# Antibody swaps against a RelE/ParE family toxin

The surface this antibody Fv comes to cover is mostly helical, with a short stretch of strand alongside. It belongs to a bacterial RelE/ParE family toxin from a type II toxin-antitoxin system. All structures and binding outcomes here are model predictions, not assay measurements.

Target: MSYRIEWLRSAVRELNALPVPVAMRIGEAVGRLAEKPRPSGCKKLTGHKDLWRIRIGNYRVIYFIGDAIKLVRIEKVSDRKDAYR

Starting design: VH: QVQLTESGPGLVAPSQSLSITCTVSGFPLTAYHLHWVRQPPGKGLEWLVVIIDTGSTYYNSALKSRLSISKDNSKSQVFLKMNSLQTDDTAMYYCARIPSNGYWGQGTTLTVSS VL: DIELTQSPATLSVTPGDSVSLSCRASQSIDGYLHWYQQKSHESPRLLIKYASTLESGIPSRFSGSGSGTDFTLSINSVETEDFGMYFCQQFYGDSSTFGGGTKLEIK

Predicted starting complex, target first:
């Protein structure tokens, strides 16, 4: 029951702008969403349909879950400090 | 079931090029990083290169001029090329999905000998 | 490049002993250090990732600690299947390196 992982182009650019060790750690966490799209510590975002967030160190990943089509789409990778802007 | 399998030429002469392929199954290359690591006989591990999930590449600085890595996401294959082989390039060559779930291939032996 | 120095080079112990293996980095790598076990004629096996996170399926007698430059792999009550080589790996900058390894052998 694996979900397909897609990345918005903007999210790829955000990932590639990070230090390599951070980008790799984030990629690892995103890969696990294919098997478990709502892991421990995830949070559904208020005011957004089917948007979720996970945290990795000082960063967060915002993603969409489409259960009917088994899709996880990565929409944003940002520093947690920047999440309120 | 996650699997990684290396395939390569086995024996090559000095000054030739190595071309090896890692074929993966059980996961998409768009979600994981793939590394190449080698191990000379009786010696430790030497990291060579990674191609990350988005396609960016990072190389061992001492070997960068001789290495290239690419992948074909639709075929689930990662390719390593190394030019100008010498006898000290003799080693077991592994592809690995690390440190994610710590999956390694069984390795493929390269012998560089006249 | 960031060098990793593993010590000791060889550690001879009796099953049941508790041991610690050292990995020291030439500069701070925060917690971007991973530990692997390798037995004869086998591929490496991930034990610990990000300094202290135990990989799924690894016995709880293995643990990792440290940050910055000094890292330790601990094995509480060594079992016969634990003998082999142990390597640390860093990936802090835009390249990675492995330590030279510690051989854990039966006394």

Numbering runs sequentially along each chain rather than following an antibody scheme. Each candidate is built on, and compared with, the best design so far.

## Light-chain methionine in place of Phe91

The model cannot place the starting design reliably on the toxin, so Phe91, in CDR-L3, has no known partner. Methionine here is predicted to be tolerated, with no real gain. It keeps the position hydrophobic, but the placement stays uncertain, and phenylalanine is retained.

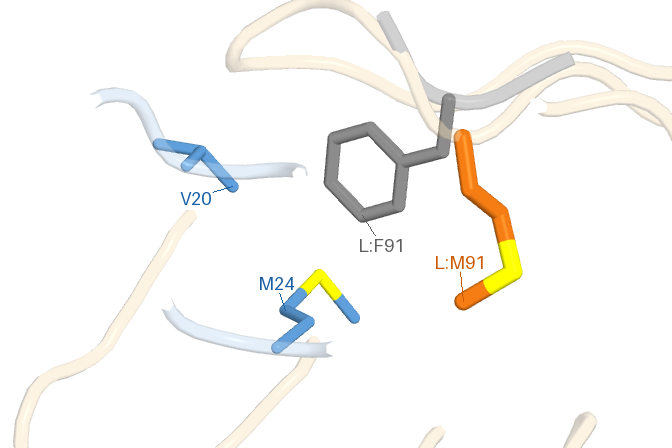
Light-chain methionine (orange) in place of Phe91 (gray), with target Val20 and Met24 (blue). These views use one predicted model apiece and draw its polar contacts as dashes; only those that persist from model to model count as bonds in the text.

## Heavy-chain arginine in place of His35, light-chain arginine in place of Tyr32

This candidate puts positive charges in CDR-H1 and CDR-L1, at positions with no established contacts. By the model, it is less likely to bind. It still lacks a dependable pose, and neither swap can be blamed individually. Both are dropped.

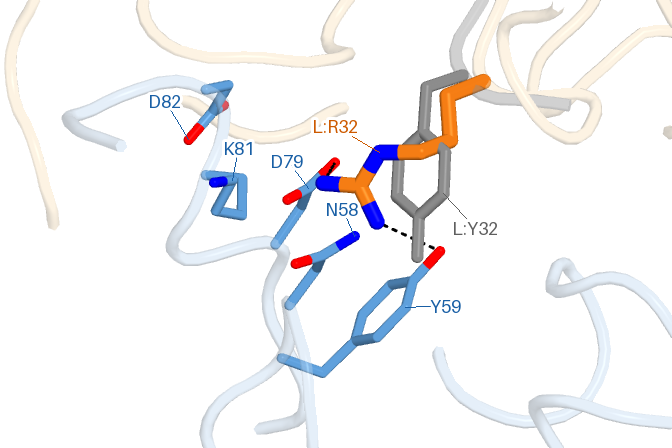
Light-chain arginine in place of Tyr32, overlaid on the candidate's pose, with target Asn58, Tyr59, Asp79, Lys81 and Asp82.

## Light-chain histidine in place of Tyr32

Tyr32, its partners still unknown, now changes alone to a smaller, more polar ring. The swap is predicted to be damaging. No reliable contacts explain why, and tyrosine stays.

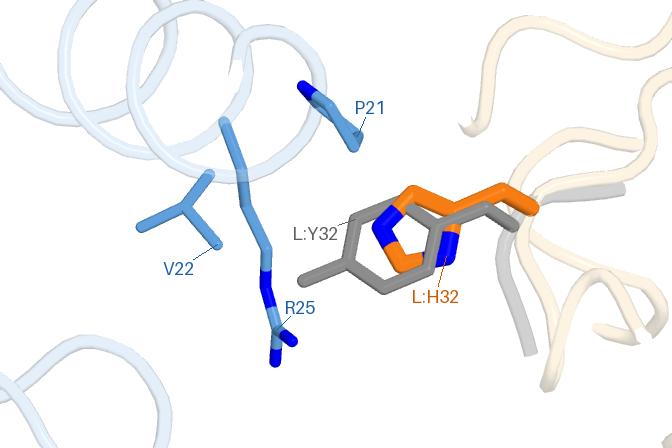
Light-chain histidine in place of Tyr32, with target Pro21, Val22 and Arg25.

## Light-chain glutamate in place of Asp94

Asp94, in CDR-L3, likewise has no assignable contact. Lengthening it by one carbon while keeping its charge makes the design more likely to bind, by the model. A credible pose emerges, with Glu94 against target Val20, perhaps because the longer side chain reaches that nonpolar surface. This becomes the best design so far.

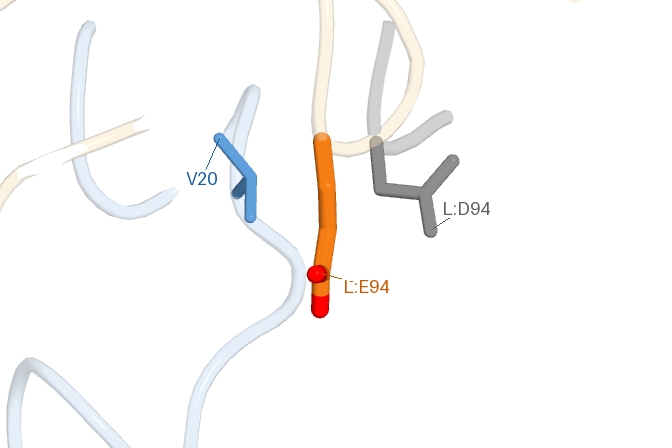
Light-chain glutamate in place of Asp94, with target Val20.

## Heavy-chain tyrosine in place of His35

His35, in CDR-H1, only grazes target Met24. Tyrosine is predicted to be severely damaging, and the model no longer settles on a pose. The larger ring may crowd the space beside Met24 or disturb the antibody's own packing. Histidine stays.

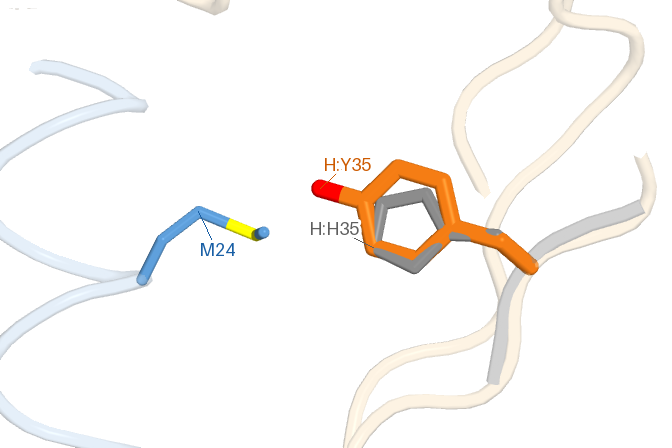
Heavy-chain tyrosine in place of His35, overlaid on the earlier pose, with target Met24.

## Heavy-chain valine in place of His33

His33, also in CDR-H1, hydrogen-bonds to the backbone of target Met24 and rests against Met24 and Gly27. With valine, the design is about as likely to bind, by the model. Only the Met24 packing survives, which suggests that nonpolar contact can stand in for the hydrogen bond. The swap is not carried forward.

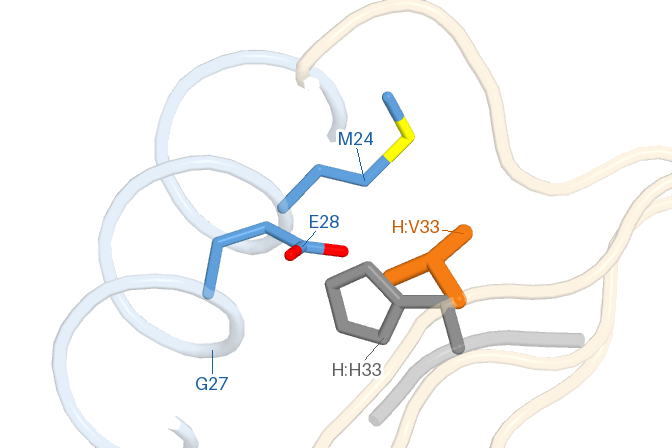
Heavy-chain valine in place of His33, with target Met24, Gly27 and Glu28.

## Heavy-chain valine in place of Pro99, light-chain aspartate in place of Gly31

Pro99, in CDR-H3, lies against target Glu28, while light-chain Gly31, in CDR-L1, has no consistent contact. Together the swaps are predicted to be advantageous, and both enter the best design so far.

Val99 keeps the Glu28 contact, and Asp31 forms a salt bridge with target Arg25. Light-chain Tyr32 also settles against Arg25 and heavy-chain Val50 against Met24, while heavy-chain Ser100 leaves Glu28. The charge pair is a plausible cause, but this candidate alone cannot separate the swaps.

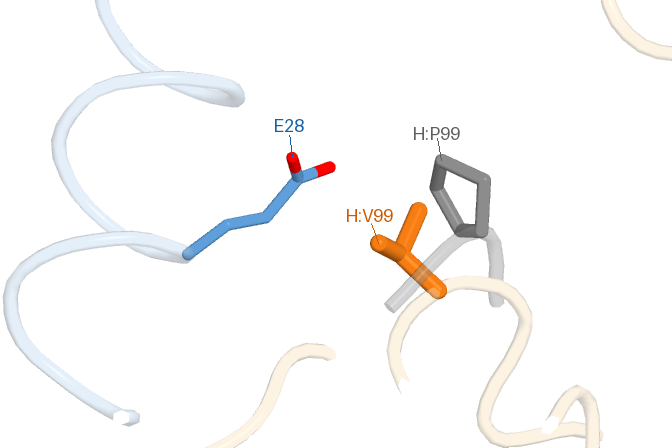
Heavy-chain valine in place of Pro99, with target Glu28.

## Heavy-chain proline in place of Val99

Val99, resting on target Glu28, reverts to proline while light-chain Asp31 remains. The reversal is predicted to be neutral. Proline touches Glu28 too, and heavy-chain Ile52 and light-chain Glu94 pick up contacts with target Met24 and Val20, respectively. Since either residue serves at position 99, the previous gain probably comes from Asp31. The best design so far keeps valine.

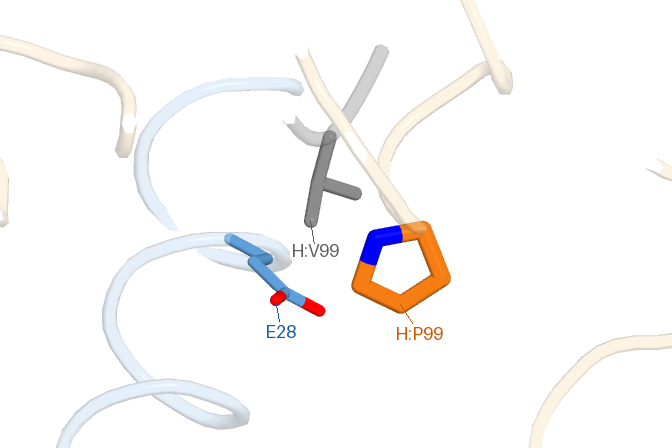
Heavy-chain proline in place of Val99, with target Glu28.

## Light-chain phenylalanine in place of Tyr32

Tyr32 now lies against target Pro21 and Arg25, and this swap removes only its hydroxyl. The model finds the candidate far less likely to bind and cannot place it reliably. No hydrogen bond to the target accounts for so large a loss. With histidine also unfavorable earlier, the position seems to need both tyrosine's ring and its polar tip, so Tyr32 stays.

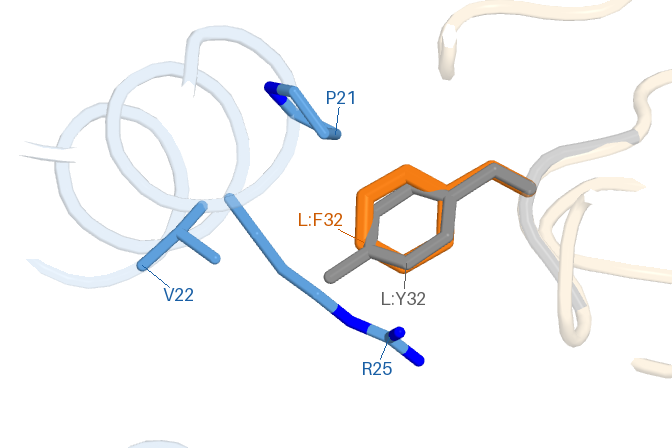
Light-chain phenylalanine in place of Tyr32, overlaid on the earlier pose, with target Pro21, Val22 and Arg25.

## Heavy-chain lysine in place of Thr30

Thr30, in CDR-H1, brushes Ile5 and Trp7 on the target's strand. A large drop in the likelihood of binding is predicted for lysine, and the pose becomes uncertain. Such light contacts explain little, though a long, positive side chain may sit poorly near these hydrophobic residues and neighboring target Arg4. Threonine is retained.

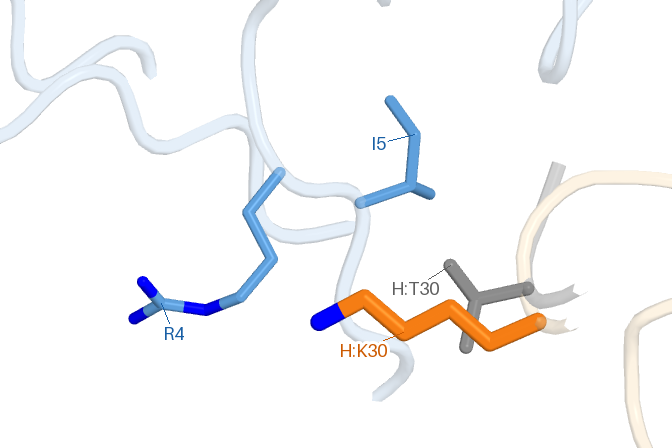
Heavy-chain lysine in place of Thr30, overlaid on the earlier pose, with target Arg4 and Ile5.

## Light-chain glutamate in place of Phe91

In the current pose, Phe91 presses against target Met24. Glutamate is predicted to be highly damaging, leaving no dependable pose. It probably puts a charge where the methionine needs nonpolar cover, and it is discarded.

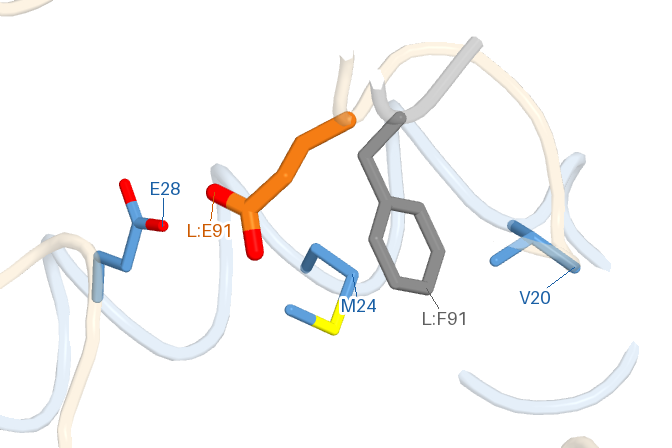
Light-chain glutamate in place of Phe91, overlaid on the earlier pose, with target Val20, Met24 and Glu28.

## Light-chain tyrosine in place of Phe91

This swap adds a hydroxyl to the ring that touches target Met24. By the model, binding becomes far less likely, and the placement is again unreliable. The site may have no room or partner for a polar group. That would fit the tolerance of methionine, although that result comes from a design with no settled pose. Phe91 remains.

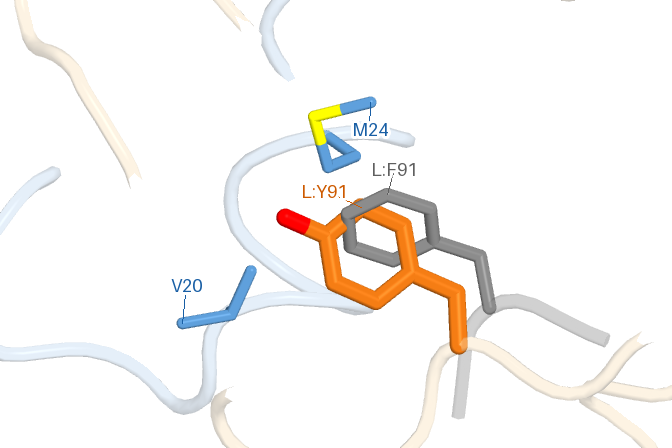
Light-chain tyrosine in place of Phe91, with target Val20 and Met24.

## Heavy-chain proline in place of Val50

Val50, at the start of CDR-H2, also packs against target Met24. Proline proves very damaging in the prediction, and no clear pose remains. Lacking a backbone NH and restricted in its angles, it may distort the strand that supports the loop. Valine is kept.

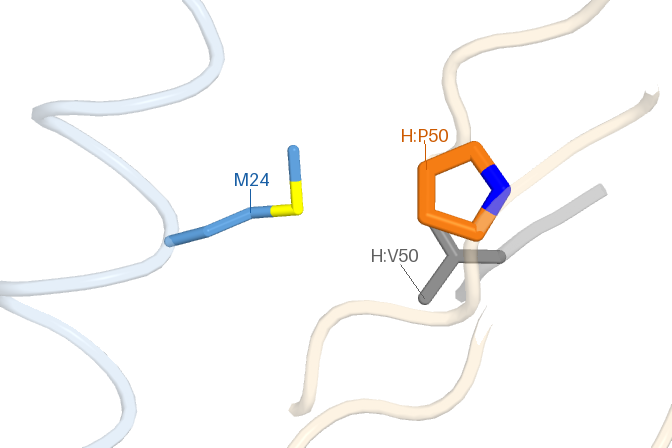
Heavy-chain proline in place of Val50, with target Met24.

## Heavy-chain leucine in place of Asp53

Asp53, in CDR-H2, sits against target Gly27. With leucine, the design is far more likely to bind, by the model. Leu53 keeps that contact and reaches target Trp7 and Val30. Glycine leaves an opening on the helix, and leucine probably fills it and covers the adjacent hydrophobic side chains without the cost of burying a charge. This is the new best design so far.

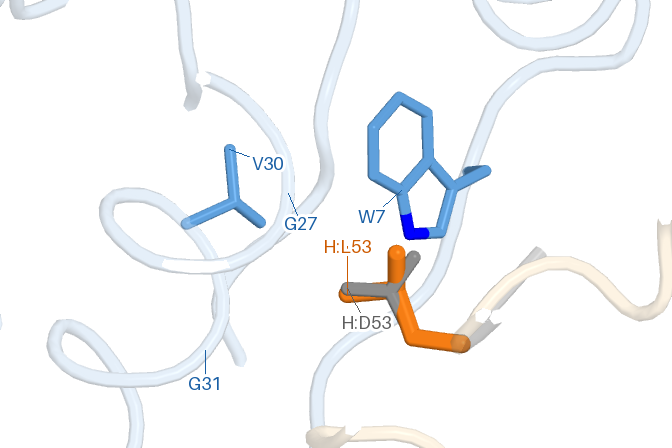
Heavy-chain leucine in place of Asp53, with target Trp7, Gly27, Val30 and Gly31.

## Heavy-chain isoleucine in place of Thr54

The next CDR-H2 residue, Thr54, touches target Trp7 and Val12. Isoleucine is predicted to be advantageous. It stays on Trp7 and trades Val12 for Leu15. Keeping threonine's branched shape while exchanging its hydroxyl for hydrocarbon likely suits this oily patch. Ile54 joins the best design so far.

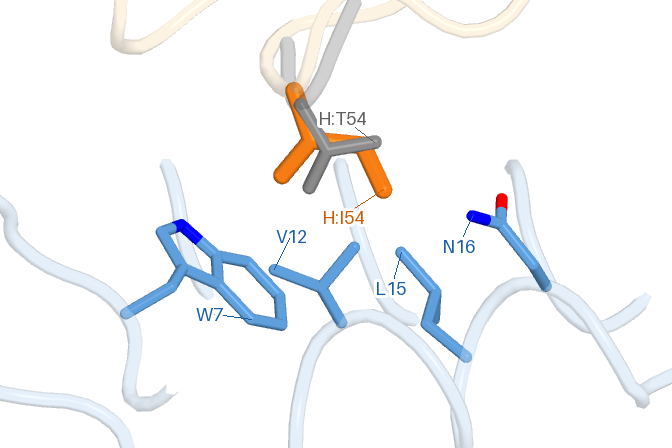
Heavy-chain isoleucine in place of Thr54, with target Trp7, Val12, Leu15 and Asn16.

## Heavy-chain glutamine in place of Leu53

Leu53 spans target Trp7, Gly27 and Val30. Glutamine makes the candidate less likely to bind, by the model. It stays against Gly27 and hydrogen-bonds to its backbone, but loses Trp7 and Val30. Light-chain Lys49 also comes close to the like-charged target Arg32. The hydrogen bond apparently cannot repay the lost hydrophobic packing, which aspartate also lacks. Leucine stays.

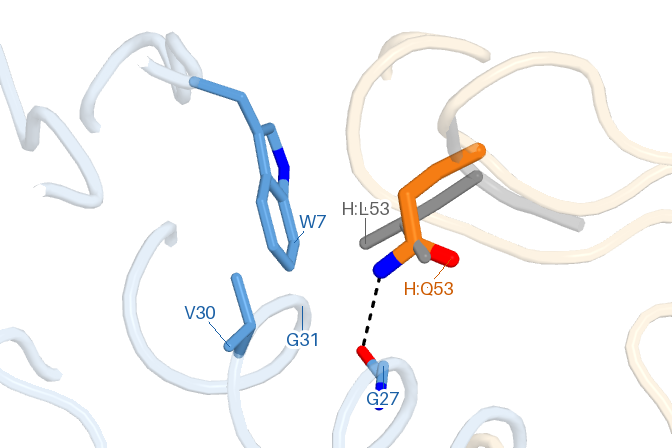
Heavy-chain glutamine in place of Leu53, with target Trp7, Gly27, Val30 and Gly31.

## Heavy-chain valine in place of Ile54

Ile54 rests on target Trp7 and Leu15. Shortening it to valine is predicted to be tolerated, with little change either way. Val54 touches both residues and Val12 as well. Valine is about threonine's size, so nonpolar character seems to matter more here than length. Isoleucine is retained.

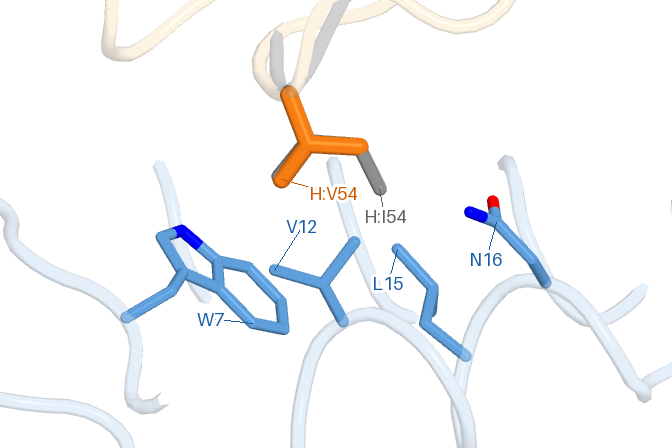
Heavy-chain valine in place of Ile54, with target Trp7, Val12, Leu15 and Asn16.

## The best design overall

The best design carries heavy-chain Leu53, Ile54 and Val99 with light-chain Asp31 and Glu94. By the model, it is far more likely to bind than the starting design, and its interface is confidently placed.

Best design: VH: QVQLTESGPGLVAPSQSLSITCTVSGFPLTAYHLHWVRQPPGKGLEWLVVIILIGSTYYNSALKSRLSISKDNSKSQVFLKMNSLQTDDTAMYYCARIVSNGYWGQGTTLTVSS VL: DIELTQSPATLSVTPGDSVSLSCRASQSIDDYLHWYQQKSHESPRLLIKYASTLESGIPSRFSGSGSGTDFTLSINSVETEDFGMYFCQQFYGESSTFGGGTKLEIK

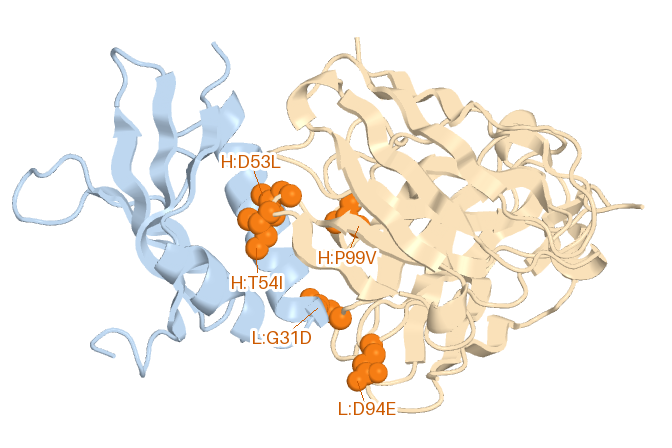
The whole final complex, with the target pale blue, the binder pale orange and side chains that differ from the start as orange spheres.

## What this target wants from a binder

The predictions favor hydrophobic cover on two patches. Target Trp7, Leu15, Gly27 and Val30 take leucine at heavy-chain 53 and isoleucine or valine at heavy-chain 54. Target Met24 is surrounded by light-chain Phe91 and heavy-chain Val50 and His33, the last of which can be valine.

At target Arg25, the model favors a negative charge from light-chain Asp31, with Tyr32 packed alongside. Target Glu28 accepts valine or proline at heavy-chain 99. Light-chain Glu94 helps a pose emerge, though its Val20 contact does not persist in the best design. Other modelled contacts go untested, including hydrogen bonds from light-chain Tyr50 to target Glu28 and from heavy-chain Ser56 to target Asn16.

The predictions argue against polar side chains at heavy-chain 53 and 54 or light-chain 91, and against replacing light-chain Tyr32. In the heavy chain, they also disfavor lysine at 30, tyrosine at 35 and proline at 50.